# Substitutions in a minibinder against a LuxR-type protein

The binder covers a mostly helical surface of an HTH luxR-type domain-containing protein from Streptomycetaceae, where a pair of phenylalanines sits among acidic residues and arginines. All structures and outcomes here are model predictions, with nothing measured by experiment.

Target sequence: MGEISLSTNEMSYLGLTEEQEQIYRLCLREPGIGIDGLIEQLRLTPHAAREELGRLRELGLLRGGGTPEQEAGSGTAEEDGLAAADPDVAVARLLDLRLHELHEKLQQVTELQPLVASLRPESAAQQPPTVVGIEQITDPPKIRDRVDDLAFFAREEVSLVEPATALRPEDIEQDRPRVLRCLRRGLSVRTVLVRKALDHAPTVSYLRELESHGARVRLVSHTTAKIQMYDRRTAVVPVHPEDSSRGALFAQESGLVSNILAMFESIWAESDDLGALLGERRSEGENGPSELERMVLRAMCSGGKDEAGARDLGVSVRTYRRYIADLMQLLGAGNRPQAALLARERGWI

Starting binder: MSKEETLDYFAKMINKLLSHYRETGDYGELFENAKRLIVEARNEGIPAEELFDYIRDKFKDEYSDEDMRVVRRVFDDAEEYLRRS

Backbone model:
């Protein structure tokens, strides 16, 4: 049987301590648990439990459980149960907080550059002022040139996070050649957008094109992060989180790059594959039929035998019948005539 | 992207490769990158000779005779290599 590890801290990427994660997970498993239950099951001191509960409430991951003043004066079950925030909401909130913290640290470093420049004439060393490994560029053409350079010289991978729910046509025109060139060179390209982007047809079309050339595309429930990472060595983030046109920070300092990379990996881990999500939406009837589904529907509705329908589609009869069963399940139909009716009511045929 | 914008991109990249070559003297690195760039240009509908002519015209006042000889040489070497492949 071997040893079994019982310790894990999978939410450490999100900034939670092991104890905080254990408390959150327990509240998620046992809605309504009181502080006494937490202390007993997790073997916490009452002080540690109250401290960590306070922090988790501040983060918005837990609700309930009374006030700190009442808890300090009582050892009874005055606390009504604790409620954990939905995991999707909790993860999104923690990622946003982590991004803001990192962004503020980066801005603090760049705000020191004028001081460094004023000190350099007093130093015996005459080195370029890029010692901190962070460069700020506010001129949009220069930002574009620098990103083009990073992409052209990249050797291994590119990782992208985009919080926009709809990519602008001019952004697609500018980004498309850059990303496709990376893909043609065989680089590993990973791209994350928000799920809301599925509602914008030009954005979906662009993402599917990238996927057809080998990009790995995922969607996350929420993010405010905008990240570009080249070869795990250079990170690009906006100076202003809500307006990337107002400047970009180019980070090559190993500690900062590692933090930004960890943030990307956390977002990536919580995201879902584009293909799977498109399959889900089609199963729910939110998109129109695929070309294959349309062909199957036409063949089924023509009144021919399954052998003829399969031949028309260039598939085996077994495969053809599986496609029909999948369509009936998608439409919620109990038989083929009902499937045809429902498809016609939805405008699929 | 317009054809002119595509030409400008590739011309800019060659210029950067040449600048890096001036600093390092590493012709092998220049050659490998130029080969890649010529293939990329072909994939976007730009023959190597059209790109070279564009670079020559765009940078004729900026490039020395030696710069132009290096660019000509690397394009010729890259095209010969790609033809044999």
């Amino acid at each position: 049987m071997g040893e079994i590890s019982l310790s894990t801290n999978e939410m450490s990427y999100l900034g939670l301590t092991e104890e905080q994660e254990q408390i959150y997970r327990l509240c998620l498993r046992e809605p309504g648990i009181g502080i006494d239950g937490l202390i007993e099951q997790l073997r916490l001191t009452p002080h540690a439990a109250r401290e960590e509960l306070g922090r988790l409430r501040e983060l918005g991951l837990l609700r309930g459980g009374g006030t700190p003043e009442q808890e300090a004066g009582s050892g009874t079950a005055e606390e009504d149960g604790l409620a954990a925030a939905d995991p999707d909401v909790a993860v999104a909130r923690l990622l946003d907080l982590r991004l803001h913290e990192l962004h503020e640290k980066l801005q603090q470093v760049t705000e020191l550059q004028p001081l460094v420049a004023s000190l350099r004439p007093e130093s015996a060393a005459q080195q370029p002022p890029t010692v901190v490994g962070i460069e700020q560029i506010t001129d949009p053409p220069k930002i574009r040139d620098r990103v083009d350079d990073l992409a052209f010289f990249a050797r291994e991978e590119v990782s992208l996070v985009e919080p926009a729910t709809a990519l602008r046509p001019e952004d697609i025109e500018q980004d498309r050649p850059r990303v496709l060139r990376c893909l043609r060179r065989g680089l590993s390209v990973r791209t994350v957008l928000v799920r809301k982007a599925l509602d914008h047809a030009p954005t979906v079309s662009y993402l599917r094109e990238l996927e057809s050339h080998g990009a790995r595309v995922r969607l996350v429930s929420h993010t405010t992060a905008k990240i570009q990472m080249y070869d795990r060595r250079t990170a690009v983030v906006p100076v202003h989180p809500e307006d990337s046109s107002r400047g970009a920070l180019f980070a090559q300092e190993s500690g900062l790059v590692s933090n930004i990379l960890a943030m990307f990996e956390s977002i990536w881990a919580e995201s879902d594959d584009l293909g799977a999500l498109l399959g889900e939406r089609r199963s729910e009837g939110e998109n129109g039929p695929s070309e294959l589904e349309r062909m199957v529907l036409r063949a089924m509705c023509s009144g021919g035998k399954d052998e003829a329908g399969a031949r028309d589609l260039g598939v085996s009869v077994r495969t053809y019948r599986r496609y029909i069963a999948d369509l009936m399940q998608l439409l919620g139909a109990g038989n083929r005539p009902q499937a045809a009716l429902l498809a016609r009511e939805r405008g699929w045929i | 992207m317009s054809k002119e914008e595509t030409l400008d991109y590739f011309a800019k990249m060659i210029n950067k490769l040449l600048s890096h070559y001036r600093e390092t003297g590493d012709y092998g690195e220049l050659f490998e990158n130029a080969k890649r760039l010529i293939v990329e240009a072909r994939n976007e509908g730009i023959p190597a000779e059209e790109l070279f002519d564009y670079i020559r015209d765009k940078f004729k006042d900026e490039y020395s005779d030696e710069d132009m000889r290096v660019v000509r040489r690397v394009f010729d070497d890259a095209e010969e290599y790609l033809r044999r492949s």

The binder has 85 residues, and every residue numbered higher belongs to the target. Each variant is made from and compared with the template, the best design so far.

## L to A at position 17, E to M at position 44

Would these substitutions make the binder better?

Result: Probably not; it looks far worse. In the template, L17 on helix 1 rests against target F152 and F153, while E44 on helix 2 forms salt bridges with R181 and R184. The variant cannot be placed reliably. Lost bulk, lost charge or both could be responsible.

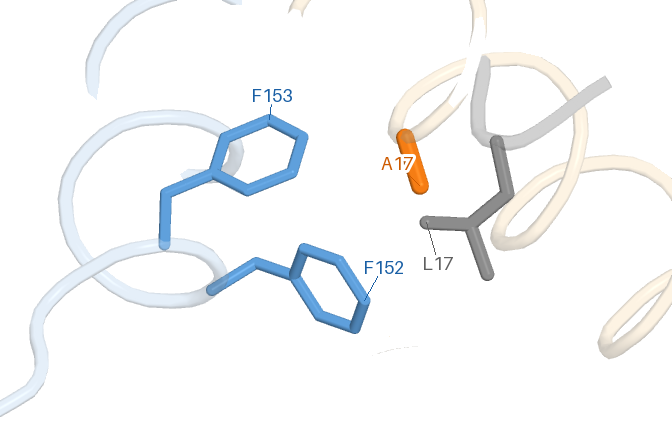
L to A at position 17 beside target F152 and F153, with the old side chain gray, the new one orange and target residues blue. The close-ups each come from a single predicted structure, whose polar contacts are dashed; only those that persist from model to model count as bonds in the text.

## K to F at position 16

Does this substitution weaken the interaction?

Result: Yes, it is predicted to weaken it greatly. K16 on helix 1 forms a salt bridge with target D149, and with phenylalanine there the binding arrangement becomes uncertain. An uncharged ring probably suits this acidic neighbor poorly.

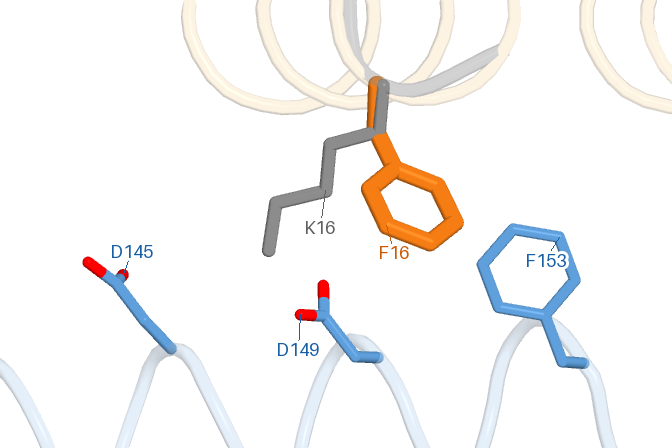
K to F at position 16, laid onto the earlier pose, with target D145, D149 and F153.

## R to F at position 36, E to D at position 44

Would you expect this pair to help the binder engage the target?

Result: No, it should hinder engagement severely. R36 on helix 2 donates a hydrogen bond to the backbone of target F152, which phenylalanine cannot do. Aspartate keeps the charge of E44 but shortens its reach. No dependable complex emerges, and either change may matter.

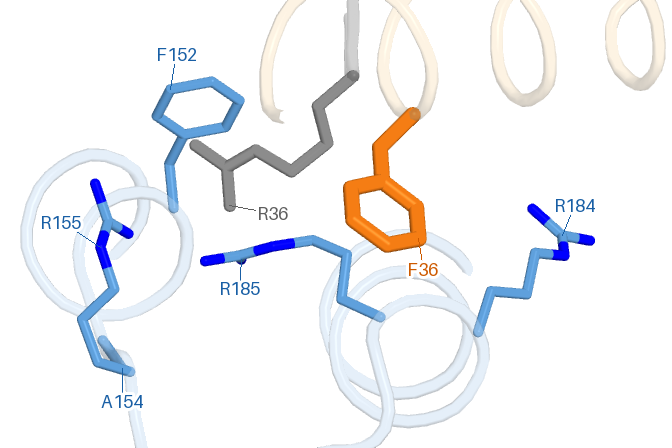
R to F at position 36 near target F152, R155 and R185.

## M to N at position 13, L to F at position 17

Where does this variant stand relative to the template?

Result: Far behind in predicted binding. M13 and L17 both contact target F152 from helix 1, and the variant finds no clear placement. Polar asparagine may cover that ring poorly, or the larger phenylalanine may crowd it.

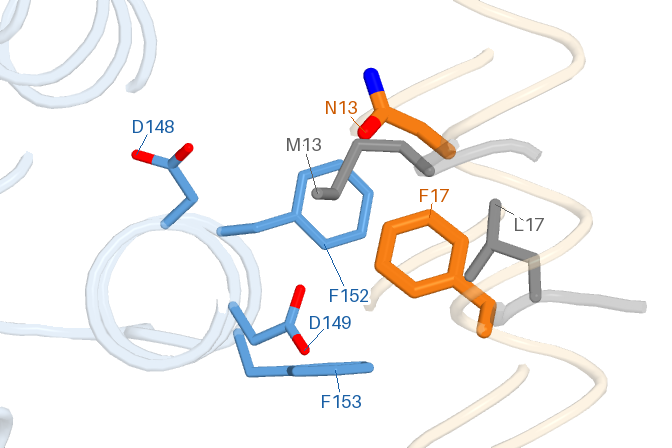
M to N at position 13 and L to F at position 17 near target F152 and F153.

## M to P at position 1, N to Q at position 43

How do these substitutions alter the interaction?

Result: The predicted interaction is enhanced. At the binder's N-terminus, proline lies against target P177 as methionine does. On helix 2, glutamine only grazes R184, like asparagine. These contacts do not explain the gain. Both substitutions enter the template.

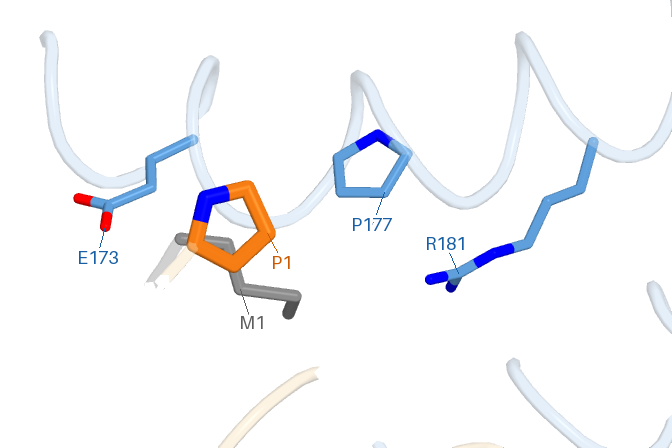
M to P at position 1 near target E173, P177 and R181.

## E to D at position 40, E to Q at position 44

Would this pair make the binder better?

Result: Probably not; it looks much worse. On helix 2, E40 pairs with target R185, and E44 with R181 and R184. The variant has no trustworthy pose. Shortening one acid while neutralizing the other plausibly loosens the hold on these arginines.

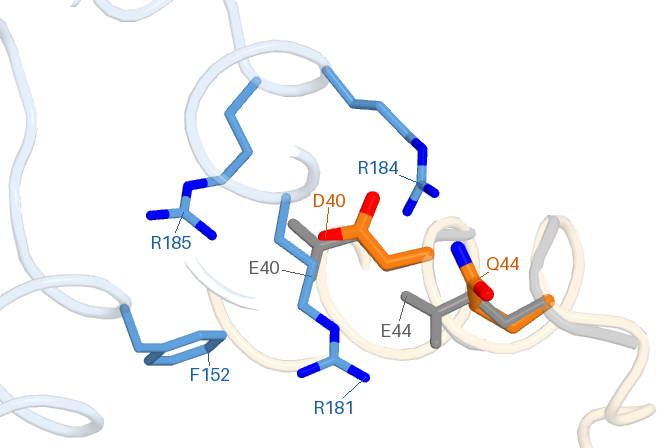
E to D at position 40 and E to Q at position 44, laid onto the earlier pose, with target R181, R184 and R185.

## K to R at position 16, E to R at position 40

Do these substitutions weaken the interaction?

Result: Yes, sharply, according to the prediction, and the pose is left in doubt. Position 16 keeps a positive charge for target D149, but position 40 trades its attraction to R185 for a like charge. Repulsion is the likelier cause, though arginine at 16 may contribute.

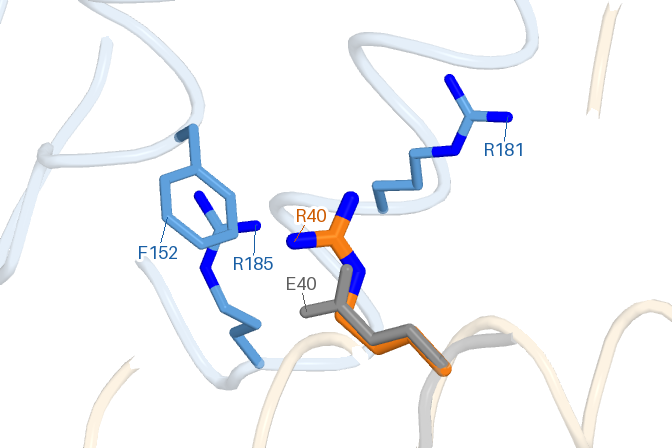
E to R at position 40, laid onto the earlier pose, with target F152, R181 and R185.

## L to I at position 17, H to M at position 20

Would you expect this pair to help engagement?

Result: Yes, it should help greatly. I17 keeps leucine's contact with target F153 but loses F152. Further along helix 1, H20 has no stable partner, whereas M20 reaches F153. Binder K16 also gains contact with F153, and N33 with F152. Fuller nonpolar cover of F153 may explain the gain, though neither substitution is tested alone. Both join the template.

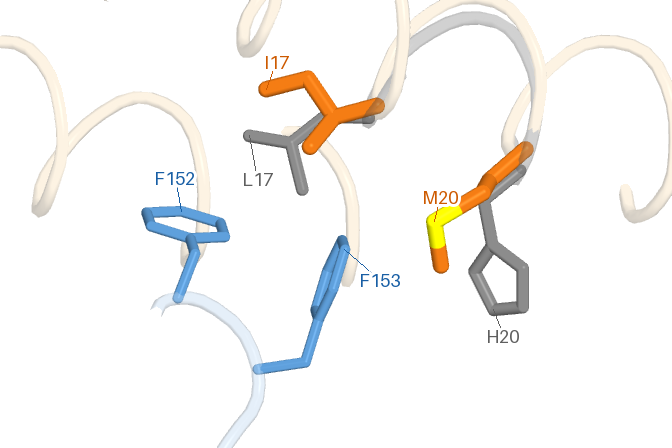
L to I at position 17 and H to M at position 20 beside target F152 and F153.

## K to E at position 12

Where does this variant stand against the template?

Result: Far behind in modelled binding. K12 on helix 1 forms a salt bridge with target D145, while E12 holds no lasting contact. Binder K16 also loses touch with F153. A negative charge is probably unwelcome beside the aspartate.

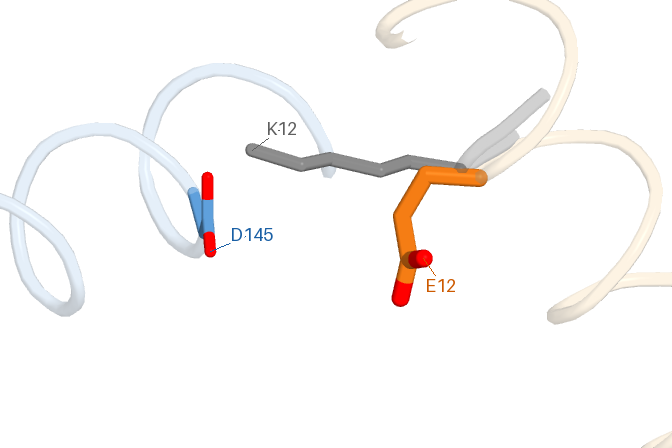
K to E at position 12 near target D145.

## R to Q at position 36

How does this substitution alter the interaction?

Result: The computed interaction is enhanced. R36 sits close to the like charges of target R155 and R185. Q36 retains the hydrogen bond to the F152 backbone and the packing against F152 and R185, and adds a hydrogen bond to R155. Binder N33 now bonds to R155 too, and E40 touches F152. The neutral amide appears to relieve repulsion while preserving polar contacts. Q36 is carried forward.

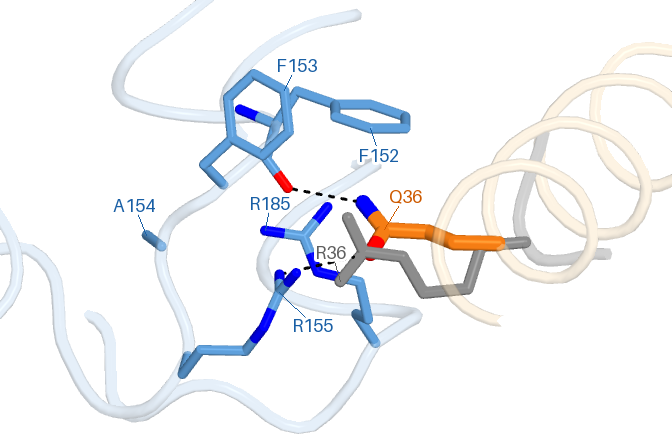
R to Q at position 36 among target F152, R155 and R185.

## N to L at position 33, Q to L at position 36

Would these substitutions make the binder better?

Result: Probably not; it looks far worse. Both helix 2 leucines still touch target F152, but the hydrogen bonds to R155 and the F152 backbone vanish. Positions 17 and 33 lose F153, and E40 loses its packing against F152 and R181. Nonpolar contact alone seems a poor replacement for the amides.

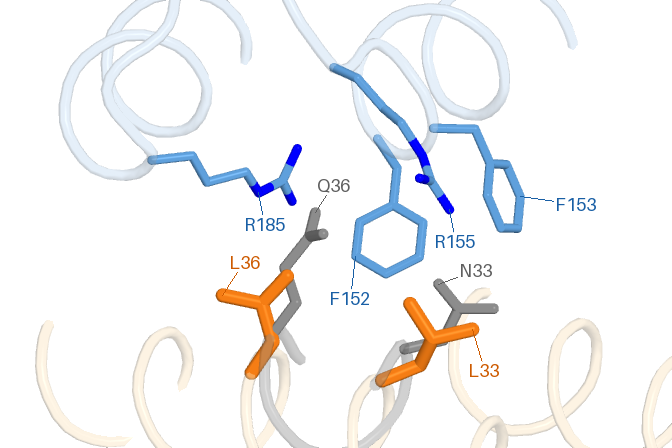
N to L at position 33 and Q to L at position 36 near target F152, F153 and R155.

## P to Y at position 1, Q to W at position 36

Does this pair weaken the interaction?

Result: Yes, a large loss is predicted, with no convincing placement. Tyrosine replaces the compact P1 beside target P177. Tryptophan may be too bulky to reproduce the hydrogen bonds of Q36 to F152 and R155, but the two effects cannot be separated.

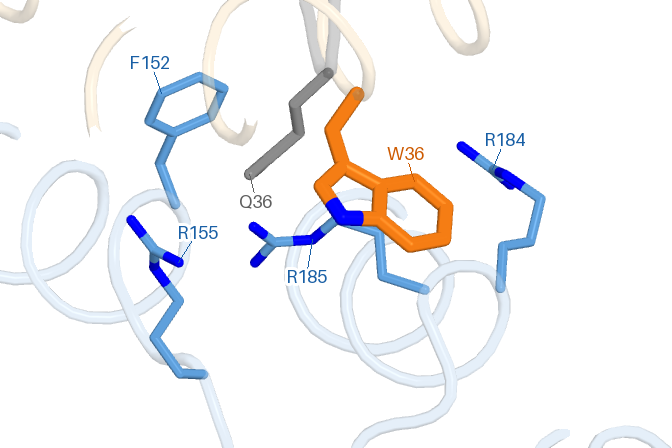
Q to W at position 36 near target F152, R155 and R185.

## M to F at position 20, Q to R at position 43

Would you expect these substitutions to help engagement?

Result: No, they should hinder it badly, and the complex is unresolved. In the template, M20 contacts target F153 and Q43 lies against R184. A rigid ring may fit less well than flexible methionine, and arginine may repel R184.

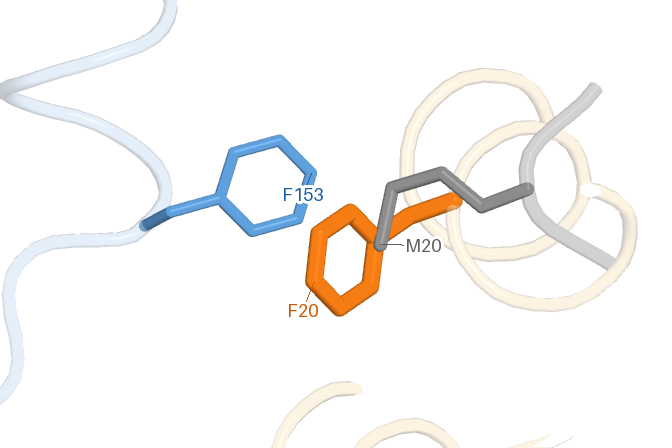
M to F at position 20 beside target F153.

## Y to S at position 9, E to D at position 40

Where does this variant stand relative to the template?

Result: Far behind in predicted binding, with an uncertain pose. Y9 on helix 1 lies across target D148 and R181, a span serine can hardly cover. Aspartate may fall short of the E40 salt bridge to R185. Either could account for the drop.

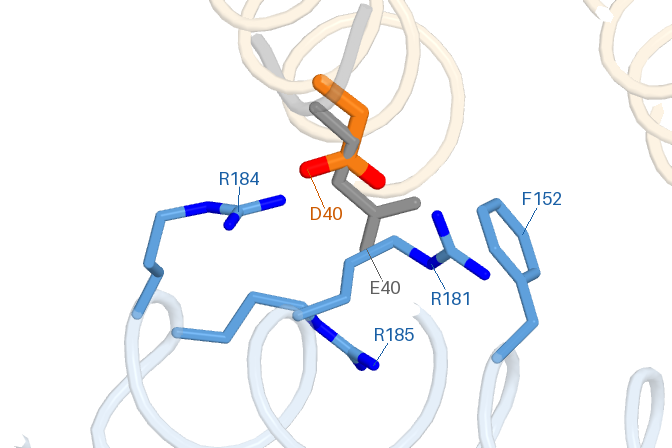
E to D at position 40 near target F152, R181 and R185.

## K to V at position 12, L to R at position 37

How does this pair alter the interaction?

Result: The predicted interaction is greatly diminished, and no reliable arrangement appears. Valine cannot form the K12 salt bridge with target D145. On helix 2, arginine puts a charge where L37 makes nonpolar contact with F152. Both changes are plausible causes.

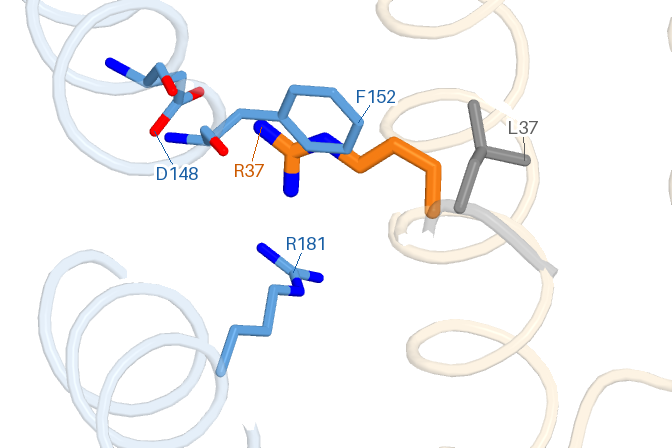
L to R at position 37, laid onto the earlier pose, with target D148, F152 and R181.

## The final design

The best design carries P1, I17, M20, Q36 and Q43. Its interface is confidently modelled, and its predicted binding is far better than that of the starting binder.

Final binder: PSKEETLDYFAKMINKILSMYRETGDYGELFENAKQLIVEARQEGIPAEELFDYIRDKFKDEYSDEDMRVVRRVFDDAEEYLRRS

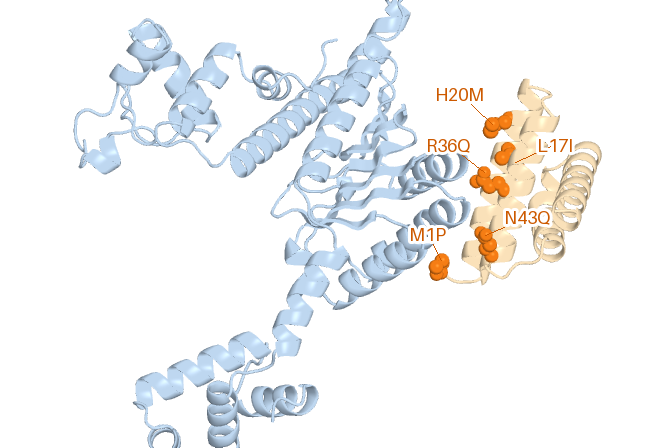
The final complex, with the target pale blue, the binder pale orange and side chains that differ from the start as orange spheres.

## What this target wants

The predictions favor aliphatic side chains around the target's phenylalanines: binder M13 and L37 on F152, and I17 and M20 on F153. Next to these, they favor neutral amides at 33 and 36, which hydrogen bond to R155 and, from 36, to the F152 backbone.

On either side, they favor complementary charge: lysines at 12 and 16 for target D145 and D149, and glutamates at 40 and 44 for R185 and R181. Binder Y9, P1 and Q43 complete the edge, with less clear individual roles.

The predictions disfavor reversing or removing those charges, shortening the glutamates, making the amides nonpolar, and adding aromatic rings at 16, 17, 20 or 36. The firmest evidence concerns positions 12, 16 and 36, where substitutions are tested singly; the rest comes from pairs.